A leucine sits on a helix of an HMA domain-containing protein from Chitinophaga, with an isoleucine and two lysines for neighbours. That protein was the target here, and this greasy patch with its charged rim was where an 89-residue helical minibinder docked. All the structures and binding effects below were computed, and none was measured.

Target: MYNVRLNYSLLFLCLFFFNACAEDHASLRKSIHSLDADMLSTGTYVIIPNQGCEGCISQAEAFVKKNITKDNIRYVFTRIQSTKLLKIKLGNDIMSSRKILLDTANTIEYPDKKNDIYPMIVTVSDHKVSRITYQSPTTGGLTELLNDK

Starting binder: DILERFYKRIARILEKALKKVKKEVKKPKKKDKKEEVLKILDLVESIQRTFDDFAQKYAEDDDKFKDADKKIKRLFQEIFRELEKLLDD

The two are predicted to dock like this:
């Protein structure tokens, strides 16, 4: 009886530790997977909000147009006010790409809410989120993405 | 009171913009207005993002501007809806 109780306590501790170690932005990964059924096993997702830092968001939109042909980068537009207006802004060729993902249900949650006004660069390695950076006035996440290969 | 004048000024600019877009929506659609919509969209989005930055910096957690903030956000939504109508389906 007491051996069984010790085993249960040890199992609960192990499950707790495994859960803590396995928390690597699983909610963000699940949201991206819900938008992209063929989620990259290794690659980059650029999350682009519609409201926030003007210069940062404009840079991300220009980045999409310039880099749409790169196979290891996909784009998630979130907090969209109008899909029709977004299509006009980006153009039909861009918007028809499989690399463009529209978060119309607003499922993307930023790990830190203070950063939700910035484009977020999500690096995926082996089906897991391995790194998150931002394009902000003080960080150059998009520039770093092009330089780090 | 700088904040009150800022909110009133933004609202006035948006009300004028909305009135102008609504007037364009009522005109007969004889030609593609895609370029005109894009120009207006770029301007309005720039204003929206500037407003968001200013409001976050100076009016965050201030309950007395909550109604004005809601009005301005509603004006943005109305402008975007009217711009969609110019694209015509």
């Amino acid at each position: 009886m007491y051996n069984v109780r010790l085993n249960y306590s040890l199992l609960f501790l192990c499950l707790f530790f495994f859960n803590a170690c396995a928390e690597d932005h699983a909610s963000l990964r699940k949201s991206i997977h819900s938008l992209d059924a063929d989620m990259l096993s290794t690659g980059t997702y650029v999350i682009i909000p519609n409201q926030g830092c003007e210069g940062c968001i404009s840079q991300a939109e220009a980045f999409v147009k310039k880099n749409i042909t790169k196979d290891n980068i996909r784009y998630v537009f979130t907090r969209i006010q109008s899909t029709k207006l977004l299509k006009i802004k980006l153009g039909n060729d861009i918007m028809s790409s499989r690399k463009i993902l529209l978060d119309t249900a607003n499922t993307i949650e930023y790990p830190d809410k203070k950063n939700d006004i910035y484009p977020m660069i999500v690096t995926v390695s082996d089906h897991k989120v391995s790194r998150i950076t931002y394009q902000s006035p003080t960080t150059g996440g998009l520039t770093e993405l092009l330089n780090d290969k | 009171d700088i904040l009150e004048r800022f909110y009133k000024r933004i609202a006035r600019i948006l009300e004028k913009a909305l009135k102008k877009v609504k007037k364009e929506v009522k005109k007969p659609k004889k030609k593609d207005k895609k370029e005109e919509v894009l120009k207006i969209l770029d301007l309005v989005e720039s204003i929206q993002r500037t407003f968001d930055d200013f409001a976050q910096k100076y009016a965050e957690d201030d309950d007395k501007f909550k109604d004005a903030d809601k009005k301005i956000k509603r004006l943005f939504q109305e402008i975007f809806r009217e711009l969609e109508k110019l694209l015509d389906d």

The leucine is target L85. In the starting model, binder L41 on helix 2 and F80, L83 and E84 on helix 3 gathered around it, while the middle of helix 2 met a more polar stretch around target N50 to E54. Each design was built from, and compared with, the best one so far, which I call the reference.

My guess from the modelling was that E45D, R49K, E84T and D88Q together greatly weakened binding. In the reference, binder E45 and R49 formed salt bridges with target K89 and E61, and binder E84 hydrogen-bonded to target S82. Shorter side chains may have missed those partners, but the variant had no reliable placement to check.

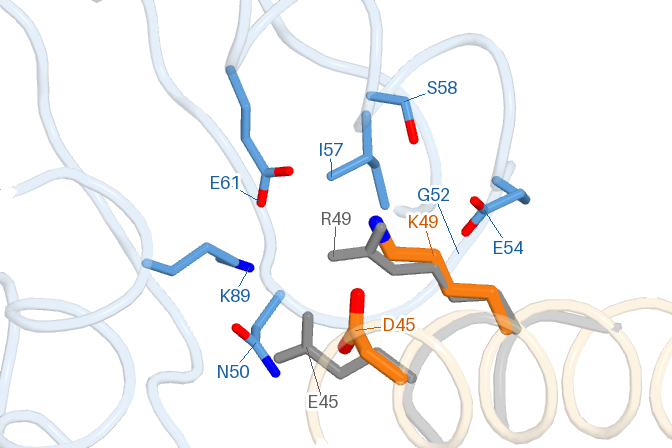
R49K and E45D, overlaid on the reference pose near target E54, E61 and K89, with old side chains gray, new ones orange and target residues blue. Dashes in these pictures mark polar contacts in a single prediction; the text goes by what most predictions agree on, which may be fewer bonds.

For L87Q against this target, the prediction was unfavorable. Near the end of helix 3, binder L87 had rested against target K84 and I88, and glutamine kept only I88. Binder L41 also lost touch with target K89. A polar amide probably covered this patch less well than leucine.

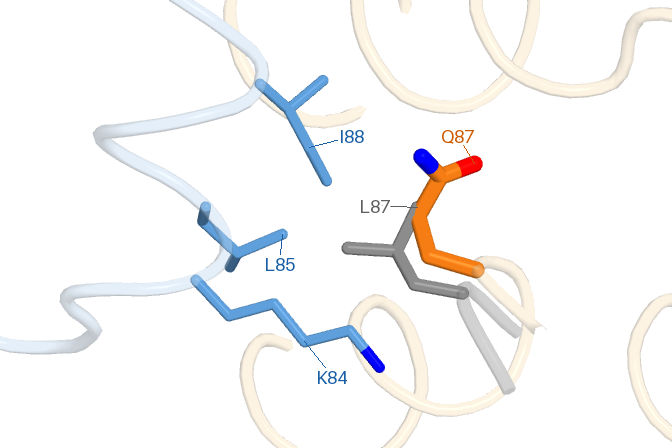
L87Q beside target K84, L85 and I88.

In the F80M variant, the binder's modelled hold was weaker. Methionine touched target Q81 and L85 just as phenylalanine had, so the contacts alone did not explain the drop. Perhaps a flat, rigid ring filled the space better than a flexible chain.

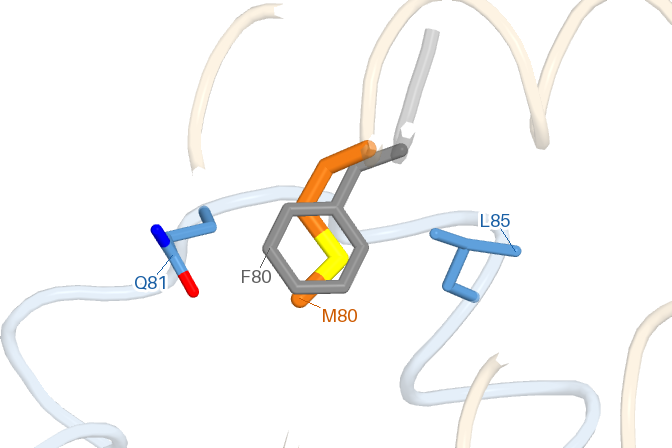
F80M next to target Q81 and L85.

Q48F, on helix 2, was expected to weaken binding sharply. Binder Q48 had leaned on target Q51 and hydrogen-bonded to target Q81. Phenylalanine is bulkier and cannot make that bond, which may be why no convincing complex emerged.

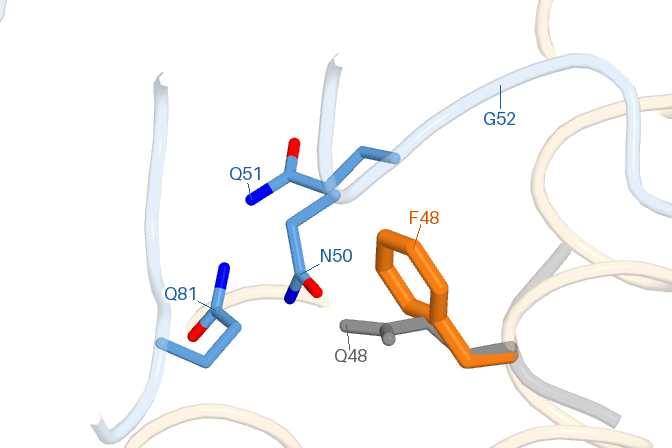
Q48F among target N50, Q51, G52 and Q81.

For R49N, D52A and Q56H, all on helix 2, the computed verdict was favorable. Binder R49 had bridged to target E61 but also sat near the like charge of target K89. The smaller, neutral N49 gave up both, stayed against target E54, and hydrogen-bonded to the target backbone at G52 instead of N50. Binder E45 also no longer crowded the negative charge of target E61.

Binder position 52 remained marginal. Where binder Q56 had only grazed target I117, histidine settled against I117 and K114 and hydrogen-bonded to the K114 backbone. Less repulsion and a new foothold could both have helped, though no single substitution could be credited. This design became the reference.

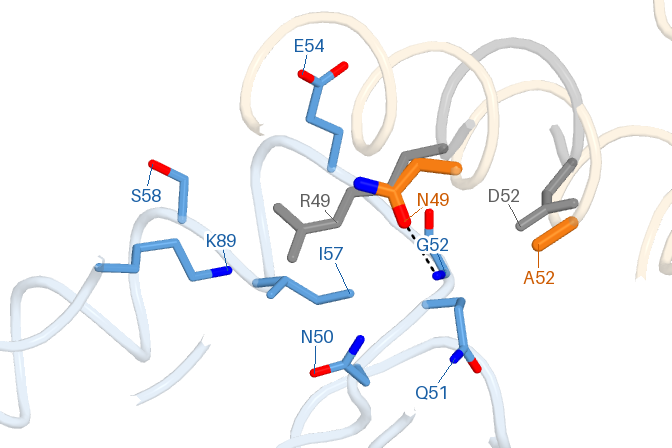
R49N and D52A near target N50, G52, E54 and K89.

With L41I, the predicted grip was far weaker. Binder L41 had reached target L85 and K89, whereas isoleucine reached only L85. Binder K34 and L38 also came away from target I88, and binder L83 from target L85. Moving a branch closer to the backbone seems to have disturbed the packing across the whole patch.

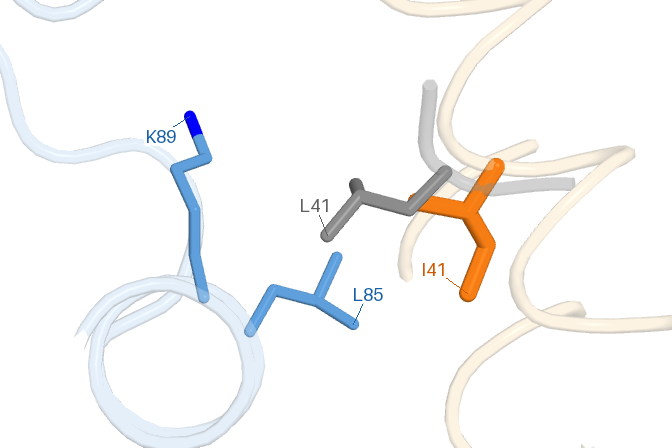
L41I facing target L85 and K89.

My reading of the prediction was that S46D, Q48E and D88T weakened binding severely. The reference had hydrogen bonds from binder S46 to target E54 and from binder Q48 to target Q81, plus a salt bridge from binder D88, in the tail, to target K84. The variant could not be placed with confidence. A new acid beside target E54 and the loss of one beside target K84 were both plausible costs.

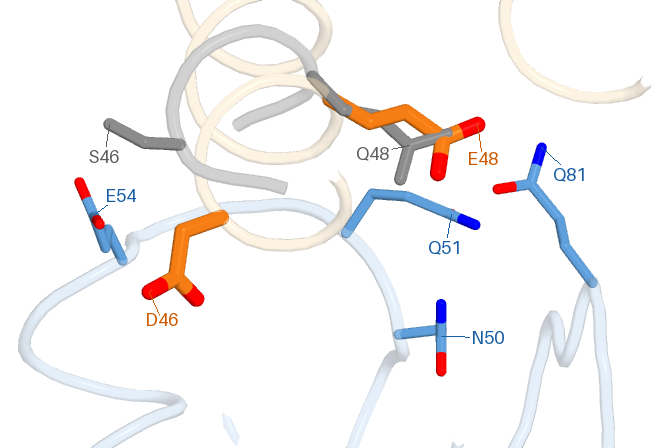
Q48E and S46D, overlaid on the reference pose near target Q51, E54 and Q81.

S46T, F76Y, F80L and E84M together: strongly unfavorable, by prediction. Binder F76 had only brushed target Q81, but S46 and E84 had supplied hydrogen bonds to the target, and F80 had covered target L85. With no trustworthy structure for the variant, I could not divide the blame.

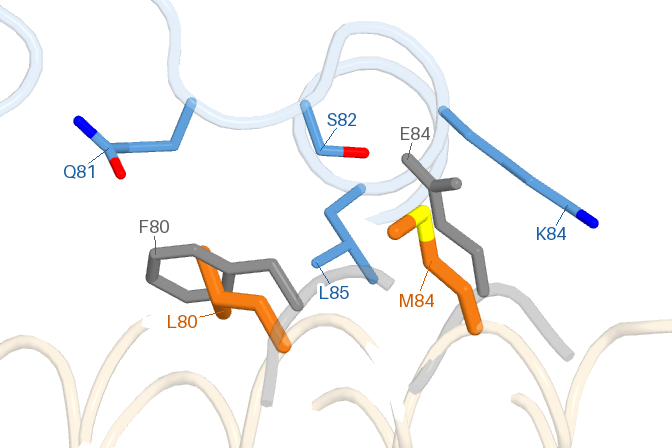
E84M and F80L alongside target Q81, S82, K84 and L85.

In the variant with L41I, D53E, L83I and D88E, the modelled hold was weaker. Binder I41 again missed target K89, I83 made no lasting contact, and E88 lost the salt bridge to target K84. Binder E84 also slipped off target L85. On helix 2, binder E53 gained contact with target G52 and C53 and a hydrogen bond to the backbone of target E54, but the losses apparently counted for more.

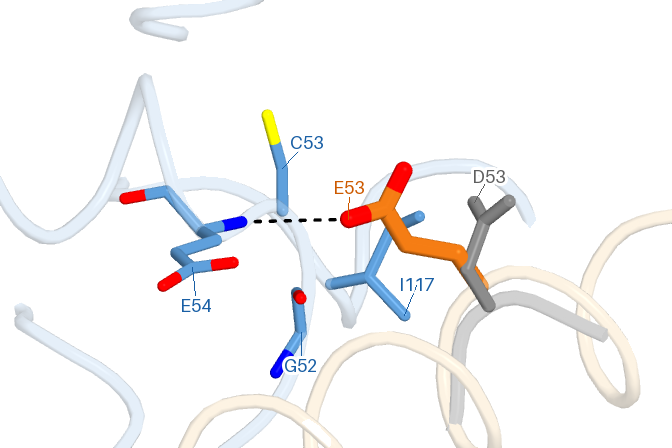
D53E near target G52, C53, E54 and I117.

D53E on its own was predicted to strengthen binding. Aspartate had scarcely reached target I117, while glutamate lay against the target loop at G52 and C53. The charge was the same, so the extra carbon's reach was the likely benefit. A helpful substitution had been hidden in a losing combination, and it now joined the reference.

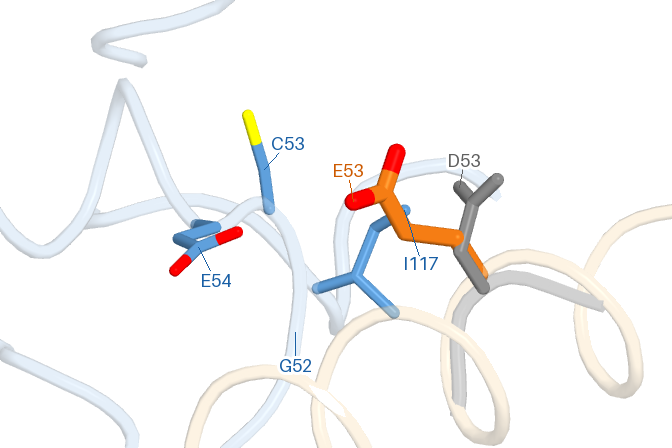
D53E beside target G52, C53 and E54.

The forecast for A52P, E53K, F76Q and F80N was very unfavorable, and no dependable bound structure came with it. Proline tends to break helices, lysine reversed the charge next to target G52 and C53, and two rings near target Q81 became polar amides. Any of these could have hurt.

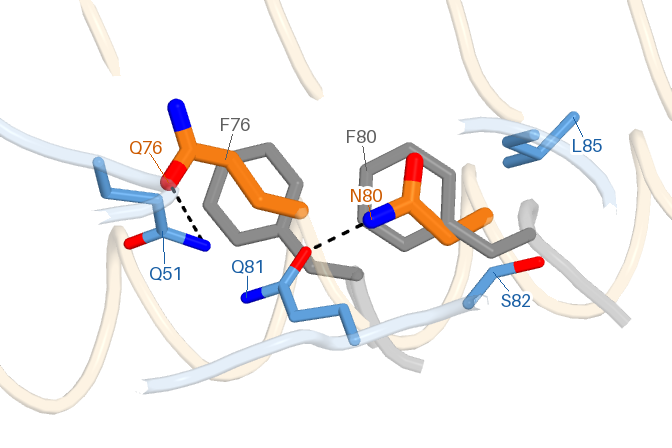
F80N and F76Q near target Q51, Q81, S82 and L85.

In the F80Y variant, the computed hold was about the same. Tyrosine kept the ring's contacts with target Q81 and L85, suggesting room for a hydroxyl, although binder S46 lost its hydrogen bond to target E54. The reference kept F80.

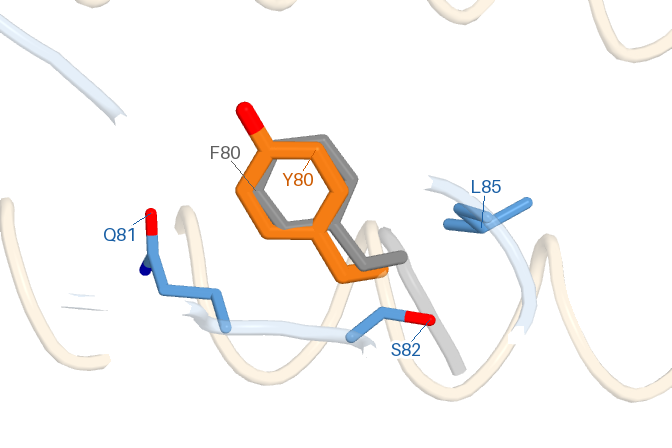
F80Y beside target Q81, S82 and L85.

My guess from the model was that L41M, E53Q, E84L and L87E cost a great deal of affinity. Binder M41 only skimmed target L85, Q53 kept target C53 but not G52, and L84 could not hydrogen-bond to target S82. Binder E87 gained a salt bridge with target K84 but let go of target I88. That ion pair apparently could not make up for the thinner hydrophobic packing.

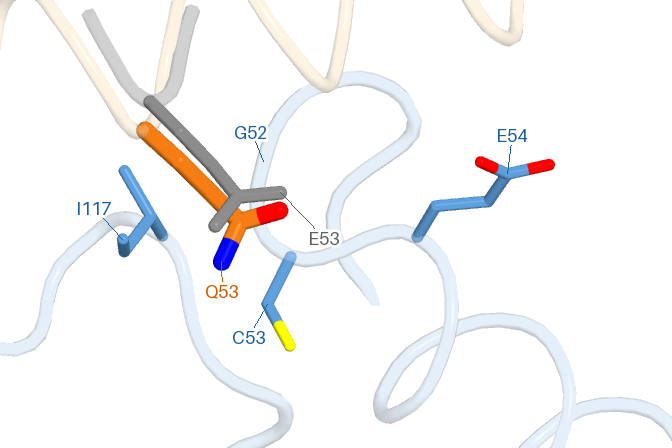
E53Q near target G52, C53, E54 and I117.

E84D alone: strongly unfavorable in the calculation. Aspartate kept the hydrogen bond to target S82 and even added a salt bridge with target K84, but it no longer touched target L85. Elsewhere, the bond between binder S46 and target E54 disappeared.

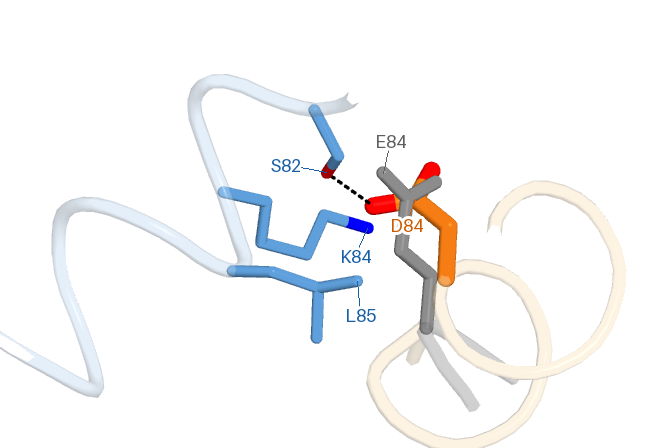
E84D facing target S82, K84 and L85.

With E84N, the binder's predicted hold was much weaker. Asparagine, shorter than glutamate and uncharged, still bonded to target S82 and touched target L85, but lost contact with target K84.

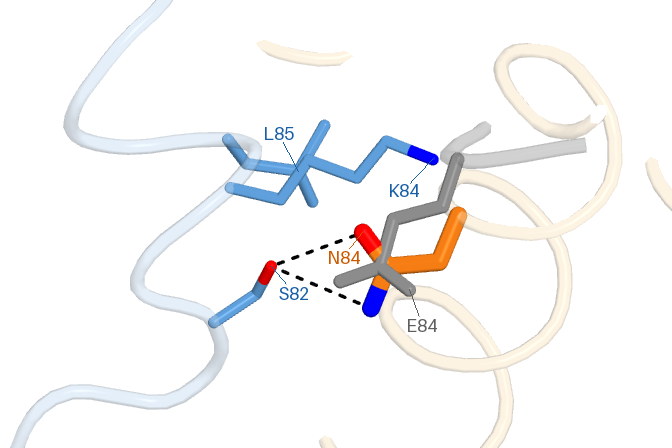
E84N next to target S82, K84 and L85.

E84Q was expected to weaken binding greatly. Glutamine reproduced glutamate's contacts with target S82, K84 and L85, so these offered no explanation. Taking the three single substitutions together, I inferred that the position needed both glutamate's length and its negative charge near target K84.

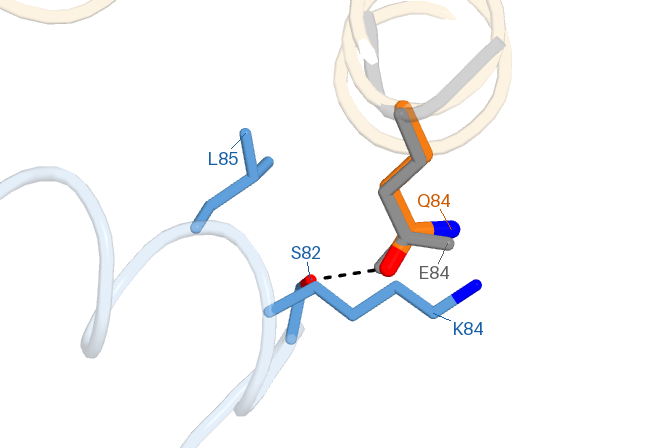
E84Q alongside target S82, K84 and L85.

For Q48H, E53Q, D69V and F80Y, the prediction was favorable. Binder H48 stayed on target Q51 and exchanged the hydrogen bond to target Q81 for packing against it. Binder Q53 kept target G52 and C53, Y80 kept target Q81 and L85, and E84 gained packing against target S82. Binder position 69, on helix 3, had no consistent contact before or after. Histidine may have suited this polar spot by offering a small polar ring, but its effect was not isolated. All four substitutions were carried forward.

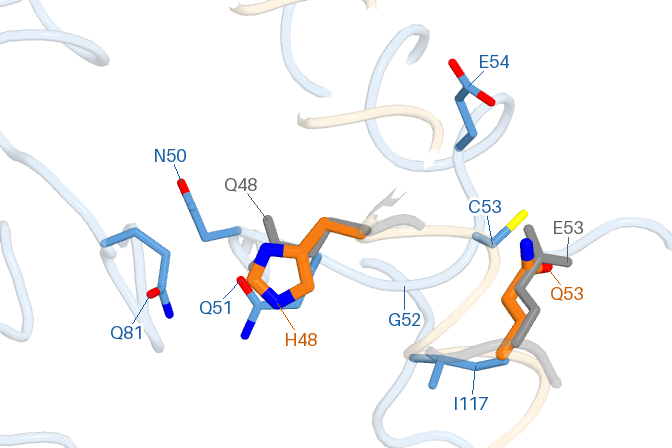
E53Q and Q48H among target Q51, G52, C53 and Q81.

That design was the best overall, and was predicted to bind far better than the start. It carried Q48H, R49N, D52A, D53Q, Q56H, D69V and F80Y, and its interface was modelled with confidence.

Final binder: DILERFYKRIARILEKALKKVKKEVKKPKKKDKKEEVLKILDLVESIHNTFAQFAHKYAEDDDKFKDAVKKIKRLFQEIYRELEKLLDD

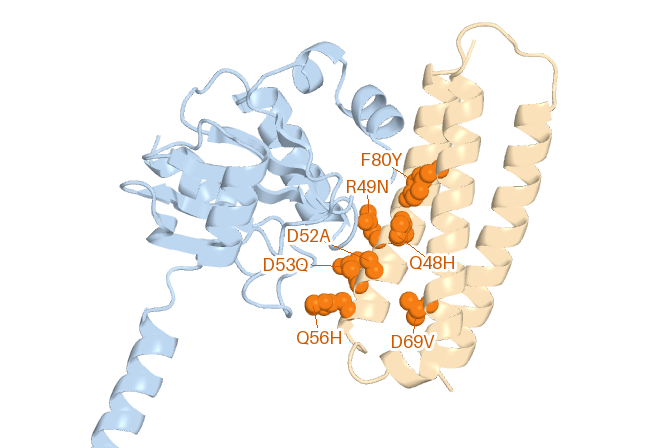
The final complex, with the target pale blue, the binder pale orange and side chains that differ from the start as orange spheres.

So what does this target want? The predictions favor a closely fitted hydrophobic cover for target L85 and I88, made of binder leucines at 38, 41, 83 and 87 and a phenylalanine or tyrosine at 80. Beside it they favor glutamate at binder position 84, reaching target S82, K84 and L85. The best design also kept binder E45 and D88 paired with target K89 and K84, and binder S46 bonded to target E54, though these were only ever varied in groups.

Along the target's loops, the predictions favor polar side chains of suitable reach. That means glutamate or glutamine at binder position 53 against target G52 and C53 and, on the evidence of combined substitutions, binder H48 by target Q51 and Q81, N49 at the target G52 backbone, and H56 by target K114, D116 and I117.

On the binder, they argue against isoleucine at 41, phenylalanine at 48, losing the ring at 80, a polar residue at 87, and even glutamate's closest relatives at 84.